# Fitting an antibody to a DUF1543 protein

How does a binder grip a surface where acids and bases lie side by side? The site on this bacterial DUF1543 domain-containing protein mixes glutamates and lysines with a few nonpolar side chains, and each polar group that gets buried needs a partner to replace the water it loses.

Target sequence: MHSLKKENQSGGVNKLKLFLVHTGYYDKKNSDGFYEQHTNIFVIAKSVYEAREKVKQNEEYIDKKMHIDGIKEIINVEGYDLELKKVAKPQEIITYSHHQIRFLKPQ

Starting antibody Fv: VH: EVQLVESGAEVKKPGSSVKVSCKASGGTFSFLSISWVRQAPGQGLEWMGRIRVSTGSTRYAQKFQGRVTITADESTSTAYMELSSLRSEDTAVYYCARVILQVMIQLFDYWGQGTTVTVSS VL: QSALTQPASVSGSLGQSVTISCTGTSSDVPFFDYVSWYQQHPGKAPNLMIWDDVRQSGVSNRFSGSKSGNTASLTISGLQAEDEADYYCSSPIRGLKSVFGGGTKLTVL

Structure prediction before any mutation:
């Protein structure tokens, strides 16, 4: 290994990482805006700076005029590394309500 | 597999409005985002706007802001694009497309067959 | 008025390679990791070929996407007659909106 491997080490700076961005907002429909509501937004980014900028492009973030309360980088879970794999056909995140999850059928 | 079928060709007079429909099948309509893209004769693709069906959230290209309205009817699994104050320059094929819309990703992976709208006196 | 600039036309001979560029001309396109490419044959709707460097299902490995700086590129190797079409790049832009490049007509000689 010689100086050309510097690109691989700086490639660690370009390595995609998983971030959980904790956000807050106030919603007049909930408690007339008295209590702060919170949500979590996952983003893939090369750095915490990029993660912050990407979450600001999230539609819910913009529409609810959210602010960022904190950011976690998810490095590993219980000693297991995360491998991020780019997919040919991205899919939207699907949310199932409490009612829907009570009536899920086995597959 | 999502399929999108658009309404038939329209001939309109300047100053009137047109409303093009886009009926979706295959998959769950409320999980879709639908975009509208037009193409004037011999010209390129022009993004007009889109709607996220689950929330009704819309975004419009600045050029069309104030003239375009995009809506969705979950009961009929149909999206609509209405363009008002028509001019001859609005003569084009109007496509609906499913857009995969996730943060910084916007991909138009299923397209309708296109609706020809002709604006002439 | 597109924030993405493509050459109006490119040409190549059967069996050769051709590259179509897509250059960001505005700060409205902050990331080139999300450029996508569409093929359109006459009278047909556009067809999504590639996003970033990832081919869609059913797309020949003769098509590849790449990027450098503020320019994304679609390279078509082993040109075939059926590759003659219009090609569009697209990118998300600021404000949760999208834009298409002006399109490139590929002629296969």
């Amino acid at each position: 290994m010689h100086s050309l491997k510097k690109e691989n080490q700086s490639g660690g700076v370009n390595k995609l990482k998983l971030f959980l961005v904790h956000t807050g907002y106030y919603d007049k429909k909930n408690s007339d805006g008295f209590y702060e509501q919170h949500t979590n937004i996952f983003v893939i980014a090369k750095s915490v700076y990029e993660a912050r900028e990407k979450v600001k492009q999230n539609e819910e973030y913009i529409d609810k005029k959210m602010h960022i309360d904190g950011i976690k980088e998810i490095i590993n879970v219980e000693g297991y590394d995360l491998e991020l794999k780019k997919v040919a056909k991205p899919q939207e995140i699907i949310t199932y309500s409490h009612h829907q999850i009570r009536f899920l059928k086995p597959q | 597999e999502v399929q999108l079928v658009e309404s038939g060709a329209e001939v309109k007079k300047p100053g009137s409005s047109v409303k093009v429909s886009c009926k979706a099948s295959g998959g769950t309509f409320s999980f879709l985002s639908i975009s509208w893209v037009r193409q004037a004769p011999g010209q390129g693709l022009e993004w007009m706007g889109r709607i996220r069906v689950s929330t009704g959230s819309t975004r419009y290209a600045q050029k069309f802001q104030g003239r375009v309205t995009i809506t969705a009817d979950e009961s009929t699994s149909t999206a609509y694009m209405e363009l008002s104050s028509l001019r001859s320059e609005d003569t084009a094929v109007y496509y609906c497309a499913r857009v995969i819309l996730q943060v910084m990703i916007q991909l138009f992976d299923y397209w309708g067959q296109g609706t020809t709208v002709t604006v002439s006196s | 008025q597109s924030a993405l600039t493509q050459p109006a036309s490119v040409s190549g001979s059967l069996g050769q390679s051709v590259t179509i560029s897509c250059t960001g001309t505005s700060s409205d396109v902050p990331f080139f990791d999300y450029v996508s490419w569409y093929q359109q044959h006459p009278g047909k709707a556009p067809n999504l070929m590639i996003w970033d460097d990832v081919r869609q299902s059913g797309v020949s490995n003769r098509f590849s996407g790449s990027k450098s700086g503020n320019t994304a590129s679609l390279t078509i190797s082993g040109l075939q007659a059926e590759d003659e079409a219009d090609y569009y790049c697209s990118s998300p832009i600021r404000g949760l909106k999208s834009v298409f490049g002006g399109g490139t007509k590929l002629t296969v000689l």

All structures and outcomes here are computed, and none has been measured at the bench. Binder residues carry H: for the heavy chain or L: for the light chain, and target residues have no prefix. Numbering runs sequentially along each chain, without an antibody numbering scheme.

## Around the target's Lys86 to Glu92 loop

Could a mutant combining H:Ser33 to His, L:Trp51 to Leu, L:Gln56 to Glu and L:Leu96 to Gln boost binding? H:Ser33 grazes Glu92, while the framework residue L:Trp51 lies against Lys86 and Pro90 and hydrogen-bonds to the backbone of Val87 and Ala88. L:Gln56 also bonds to the Ala88 backbone, and L:Leu96 touches Gln57, Glu59 and Ile62.

No, predicted binding falls, and we keep the starting design. No reliable bound structure emerges, so we cannot trace the loss to any one substitution.

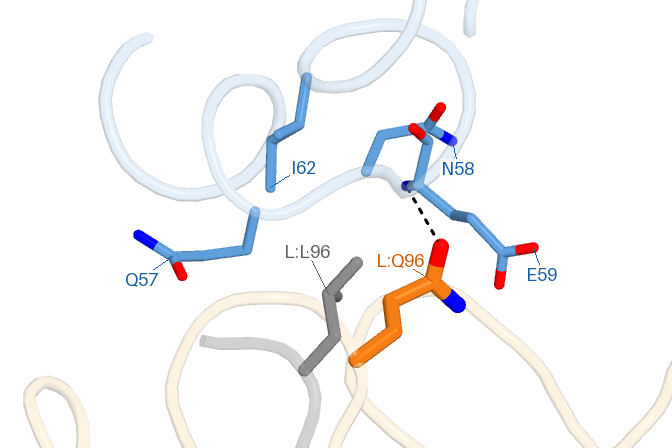
L:Leu96 to Gln near Gln57, Glu59 and Ile62, with the old side chain gray, the new one orange and target residues blue. Only one of the repeated predictions is pictured each time, with dashes for its possible hydrogen bonds; the discussion ignores those that don't recur across predictions.

Suppose we introduce H:Leu101 to Arg in CDR-H3, where the leucine's backbone hydrogen-bonds to Glu92. What happens to binding?

It stays put in the prediction, and leucine remains. The arginine forms a salt bridge with Glu59, but H:Arg59 loses its own bridge to that acid and H:Arg52 loses one to Glu92. The added charge seems merely to reshuffle partners.

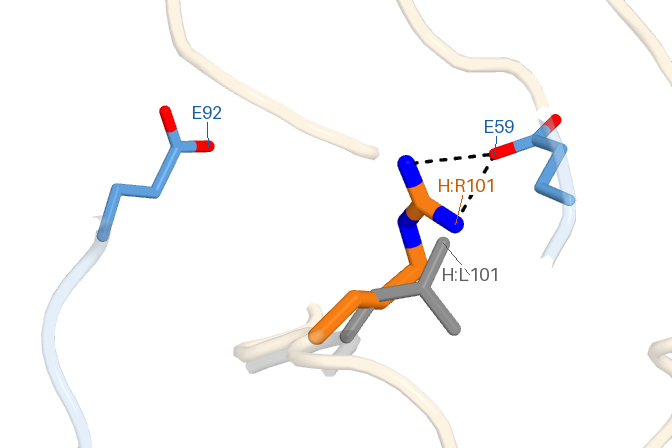
H:Leu101 to Arg, with Glu59 and Glu92.

After L:Trp51 to Val alone, which removes the ring contacting Lys86, Val87, Ala88 and Pro90, how well does the antibody bind?

It is predicted to bind about as well as before, so tryptophan stays. Valine touches only Ala88, and the binder shifts. Polar contacts with Gln91 and Glu92 disappear, while new heavy-chain packing against Glu59, Lys89 and Pro90 may compensate.

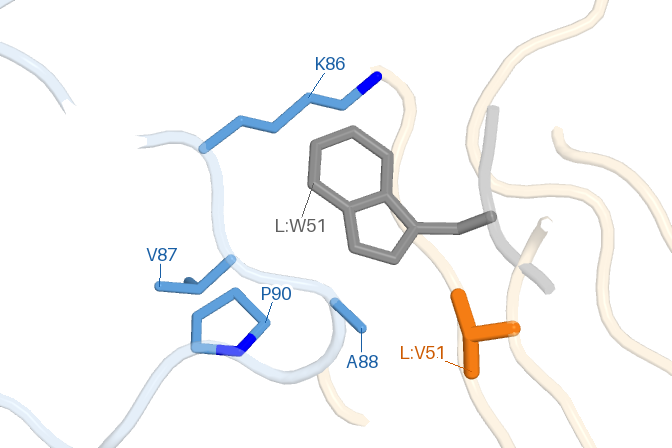
L:Trp51 to Val, with Lys86, Val87, Ala88 and Pro90.

In CDR-H1, H:Phe31 rests against Ile94. Could H:Phe31 to Arg strengthen binding?

Yes, predicted binding improves, and this becomes the best design so far. Arginine only brushes Glu92. Elsewhere, packing grows at Ala88 and Lys89, although L:Trp51 leaves Pro90 and H:Leu101 loses its bond to Glu92. A polar residue may suit this charged edge, but the direct contacts do not explain the gain.

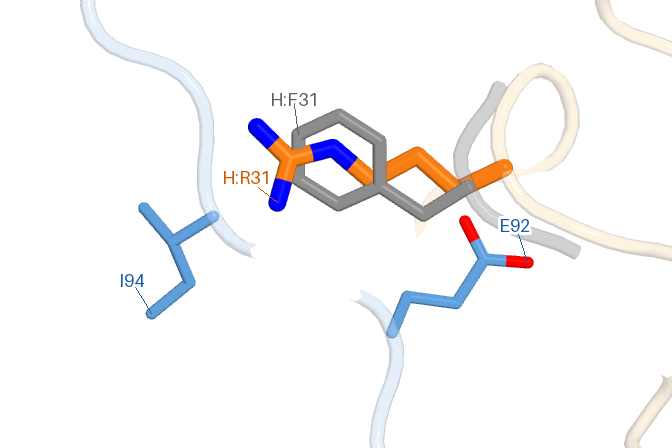
H:Phe31 to Arg, with Glu92 and Ile94.

## The loop backbone and the acidic helix

L:Trp51 now lies against Lys86 and Ala88, and both it and L:Gln56 hydrogen-bond to the loop's backbone. What happens if we pair L:Trp51 to Leu with L:Gln56 to Trp?

Predicted binding drops sharply, and the mutant is set aside. There is no trustworthy structure to inspect, but leucine's side chain cannot hydrogen-bond, and a bulky ring may fit poorly in glutamine's place.

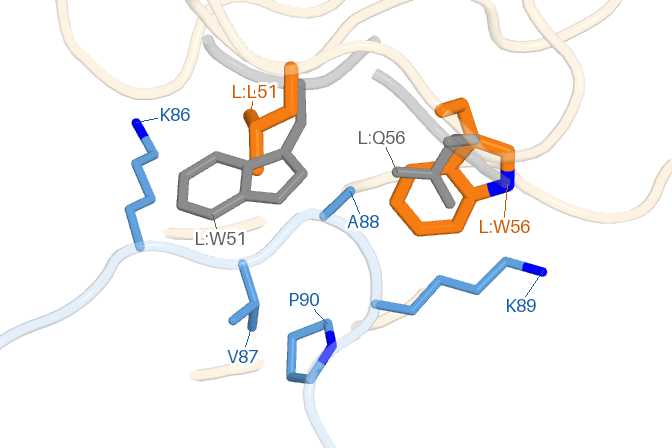
L:Trp51 to Leu and L:Gln56 to Trp, with target residues Lys86 through Pro90.

In CDR-H2, H:Ser57 hydrogen-bonds to Glu59 and Asp63 on a target helix. After H:Ser57 to Thr, together with L:Trp51 to Tyr at the loop backbone, how well does the antibody bind?

Probably less well, by the computation, so neither is kept. Threonine still touches Glu59 and tyrosine touches Lys86, but both positions lose their hydrogen bonds, as does H:Tyr110 with Lys89. Even conservative substitutions can misplace a donor, which may be the cost here.

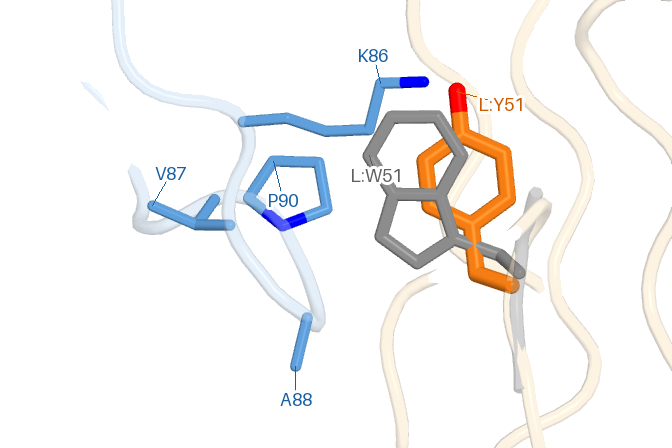
L:Trp51 to Tyr, with Lys86, Val87, Ala88 and Pro90.

Could H:Ser57 to Phe and L:Trp51 to Gln, at those same helix and loop contacts, boost binding?

No, predicted binding is far weaker, and both are dropped. The complex cannot be modelled with confidence. Phenylalanine offers the acids no hydroxyl and glutamine lacks tryptophan's broad face, so either could contribute.

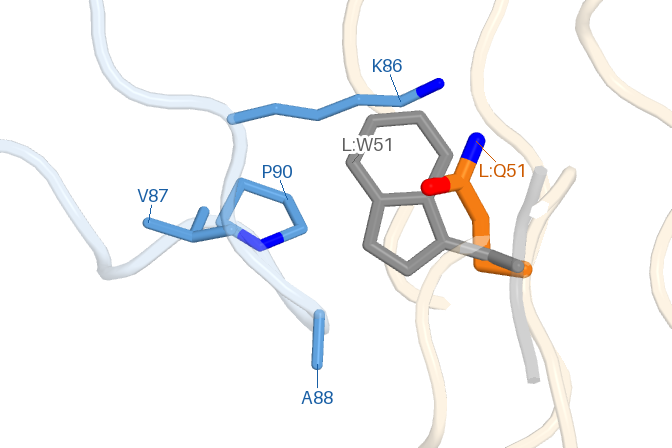
L:Trp51 to Gln, with Lys86, Val87, Ala88 and Pro90.

Also in CDR-H2, H:Arg52 forms a salt bridge with Glu59. What does H:Arg52 to Asp do to binding?

Computed binding decreases, so arginine stays. Aspartate finds no lasting partner, and H:Leu107 slips off Pro90. This lone substitution suggests that positive charge matters here, since it replaces an attraction to Glu59 with a possible repulsion.

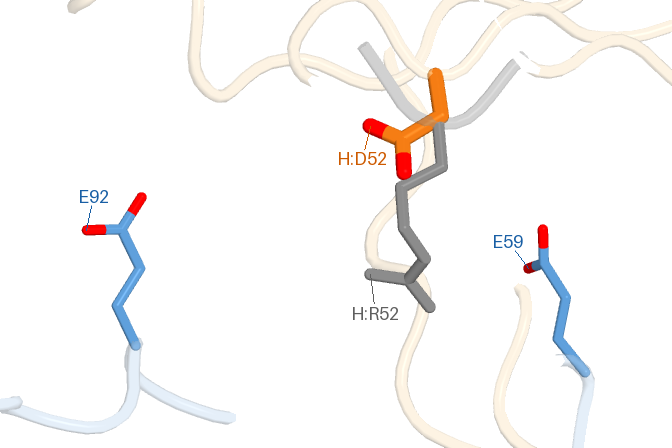
H:Arg52 to Asp, with Glu59 and Glu92.

## The light chain's CDR-L3 and CDR-L2

L:Arg94 makes only glancing contact with Gln57. How well does the antibody bind after L:Arg94 to Ser?

About as well as before, according to the prediction, and the substitution is not adopted. Serine also just skims Gln57, so this side chain probably contributes little.

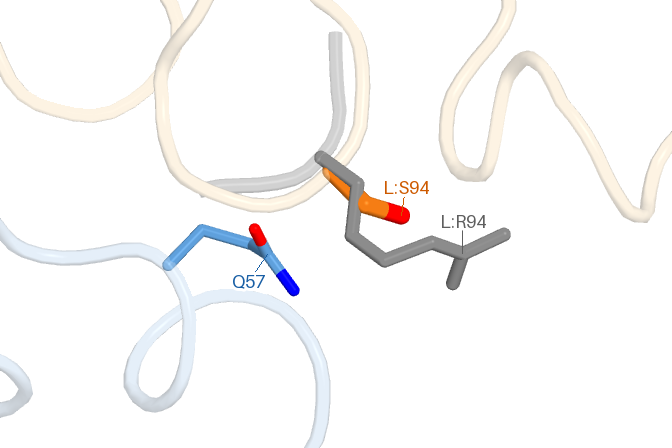
L:Arg94 to Ser, with Gln57.

Could H:Ser57 to Phe, L:Asp53 to Leu, L:Arg55 to Val and L:Gln56 to Val together improve binding? H:Ser57 bonds to Glu59 and Asp63, L:Asp53 pairs with Lys86, L:Arg55 grazes Ala88, and L:Gln56 bonds to the Ala88 backbone.

No, predicted binding falls steeply, and the mutant is discarded. Without a dependable structure, we can only infer that nonpolar replacements leave the target's charges and backbone short of partners.

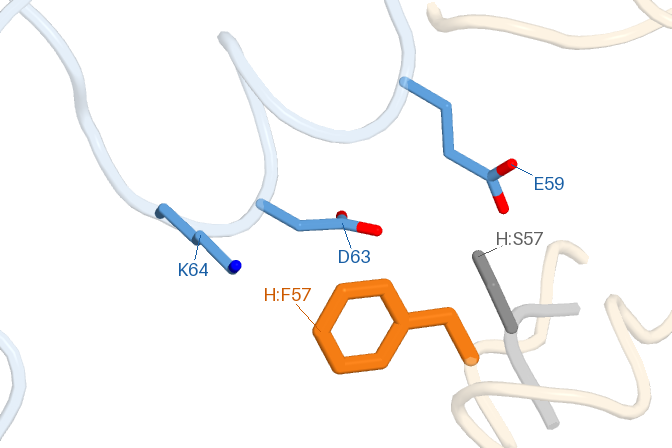
H:Ser57 to Phe, with Glu59, Asp63 and Lys64.

## CDR-H3 and the light-chain contacts

Suppose we combine H:Arg31 to Ser, H:Val103 to Ile, H:Asp109 to Arg and L:Leu96 to Val. H:Arg31 brushes Glu92, and H:Val103 scarcely reaches Phe42, Val43, Lys54 and Asn58. H:Asp109 forms a salt bridge with Lys89, and L:Leu96 rests on Glu59. What happens?

Predicted binding increases, making this the best design so far. H:Ile103, one carbon larger, packs against Val43 on a target strand. H:Arg109 gives up the salt bridge but bonds to the Ala88 backbone, and H:Arg98 no longer sits near the similarly charged Lys89. H:Ser31 and L:Val96 keep their predecessors' contacts. Better packing and less repulsion are plausible reasons, though no single substitution can claim the gain.

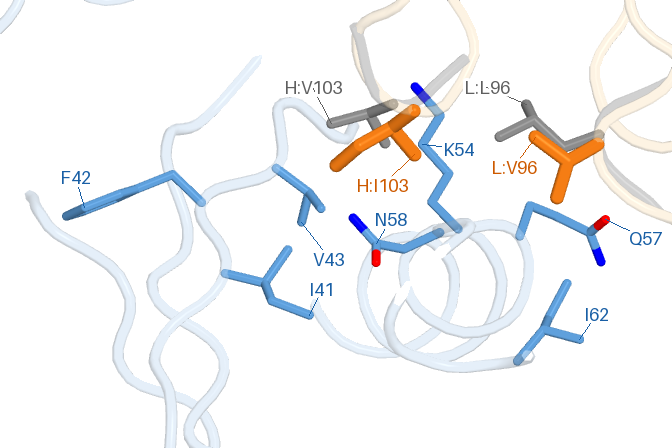
H:Val103 to Ile and L:Leu96 to Val, with target residues including Val43, Lys54, Asn58 and Ile62.

L:Val96 lies against Glu59. After L:Val96 to Ser, how well does the antibody bind?

Better than before, the model predicts, and we carry serine forward. It still touches Glu59, while H:Arg59 exchanges its salt bridge with Glu59 for a bond to that residue's backbone, and H:Ile103 gains contact with Asn58. A small polar side chain may sit more comfortably beside the acid and let its neighbours settle.

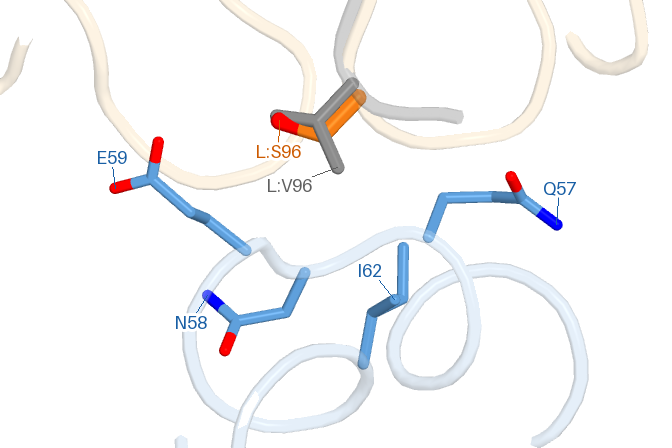
L:Val96 to Ser, with Gln57, Asn58, Glu59 and Ile62.

L:Trp51 and L:Val54 both touch Lys86 and Ala88, and the tryptophan retains its bonds to the target backbone. Could L:Trp51 to Val with L:Val54 to Ile boost binding?

No, predicted binding is much weaker, and neither is kept. Isoleucine adds contact with Val87, but L:Val51 has no stable hold on the target, and CDR-H3 loses packing at Asn58 and Pro90. Since L:Trp51 to Val alone is tolerated in the starting design, the damage may depend on the isoleucine or on the substitutions adopted since.

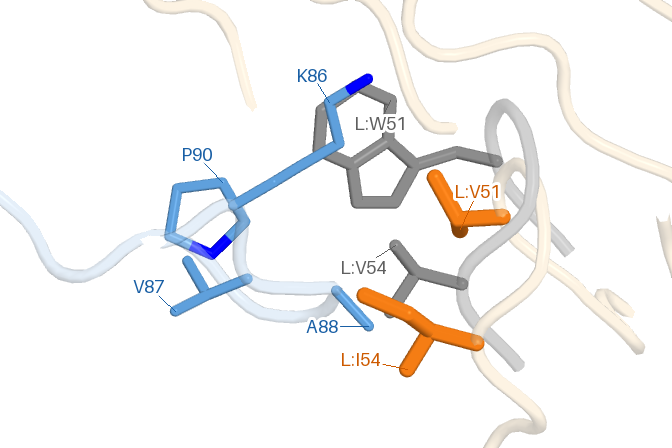
L:Trp51 to Val and L:Val54 to Ile, with Lys86, Val87, Ala88 and Pro90.

H:Met104 lies against Lys54 and Gln57, while H:Arg109 touches Lys89 and bonds to the Ala88 backbone. What happens with H:Met104 to Val and H:Arg109 to Asp?

Computed binding rises, and this mutant becomes the best design so far. Aspartate restores the salt bridge with Lys89, H:Ile100 packs against that lysine again, and valine keeps only the Lys54 contact. Charge pairing is a likely reason, which would mean the earlier gain comes despite H:Arg109, but neither substitution is tested alone.

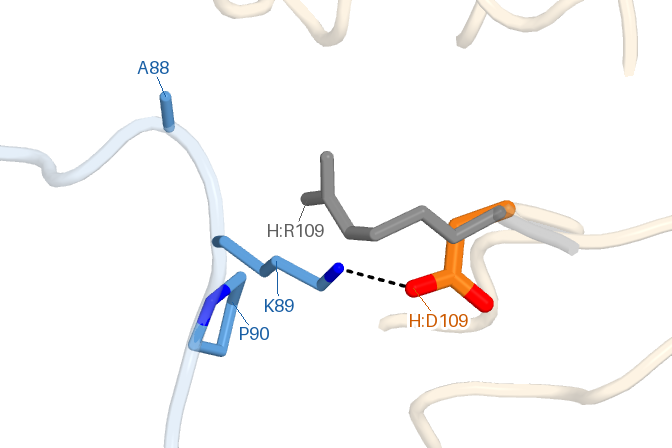
H:Arg109 to Asp, with Ala88, Lys89 and Pro90.

## The CDR-L1 rim

L:Pro30 has no persistent contact with the target. After L:Pro30 to Lys, how well does the antibody bind?

Predicted binding is about level, so proline stays. Lysine reaches Gln57, but a flexible side chain at the rim may gain too little to matter.

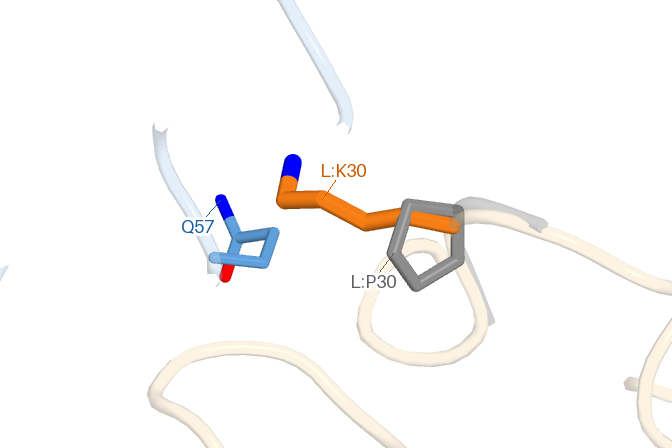
L:Pro30 to Lys, with Gln57.

## The whole interface

The best design overall differs from the start by H:Phe31 to Ser, H:Val103 to Ile, H:Met104 to Val and L:Leu96 to Ser. It is predicted to bind far better, and its interface is modelled with confidence.

Final sequence: VH: EVQLVESGAEVKKPGSSVKVSCKASGGTFSSLSISWVRQAPGQGLEWMGRIRVSTGSTRYAQKFQGRVTITADESTSTAYMELSSLRSEDTAVYYCARVILQIVIQLFDYWGQGTTVTVSS VL: QSALTQPASVSGSLGQSVTISCTGTSSDVPFFDYVSWYQQHPGKAPNLMIWDDVRQSGVSNRFSGSKSGNTASLTISGLQAEDEADYYCSSPIRGSKSVFGGGTKLTVL

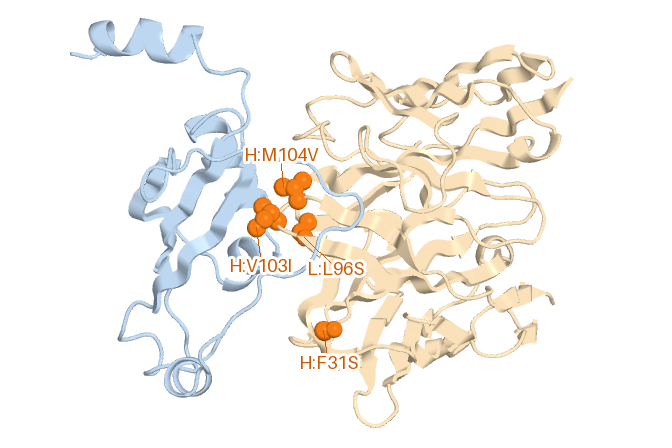
The final complex, with the target pale blue, the binder pale orange and side chains that differ from the start as orange spheres.

So what does this target want? At Glu59 and Asp63, the predictions favor positive charges and hydrogen-bond donors, supplied by H:Arg50, H:Arg52, H:Arg59 and H:Ser57, with a small polar residue at L:96. At the loop's lysines they favor acids, with L:Asp52 and L:Asp53 facing Lys86 and probably H:Asp109 facing Lys89. L:Trp51 and L:Gln56 hold the intervening backbone.

In CDR-H3 they favor branched nonpolar side chains: H:Ile103 against Val43, H:Val104 against Lys54, and H:Ile100 and H:Leu107 against Pro90. At H:31, a polar residue appears preferable to phenylalanine.

The predictions argue against an acid at H:52 and against stripping polar partners from the helix and loop together. They also discourage replacing L:Trp51 alongside other contact residues, since every such combination tried lowers computed binding.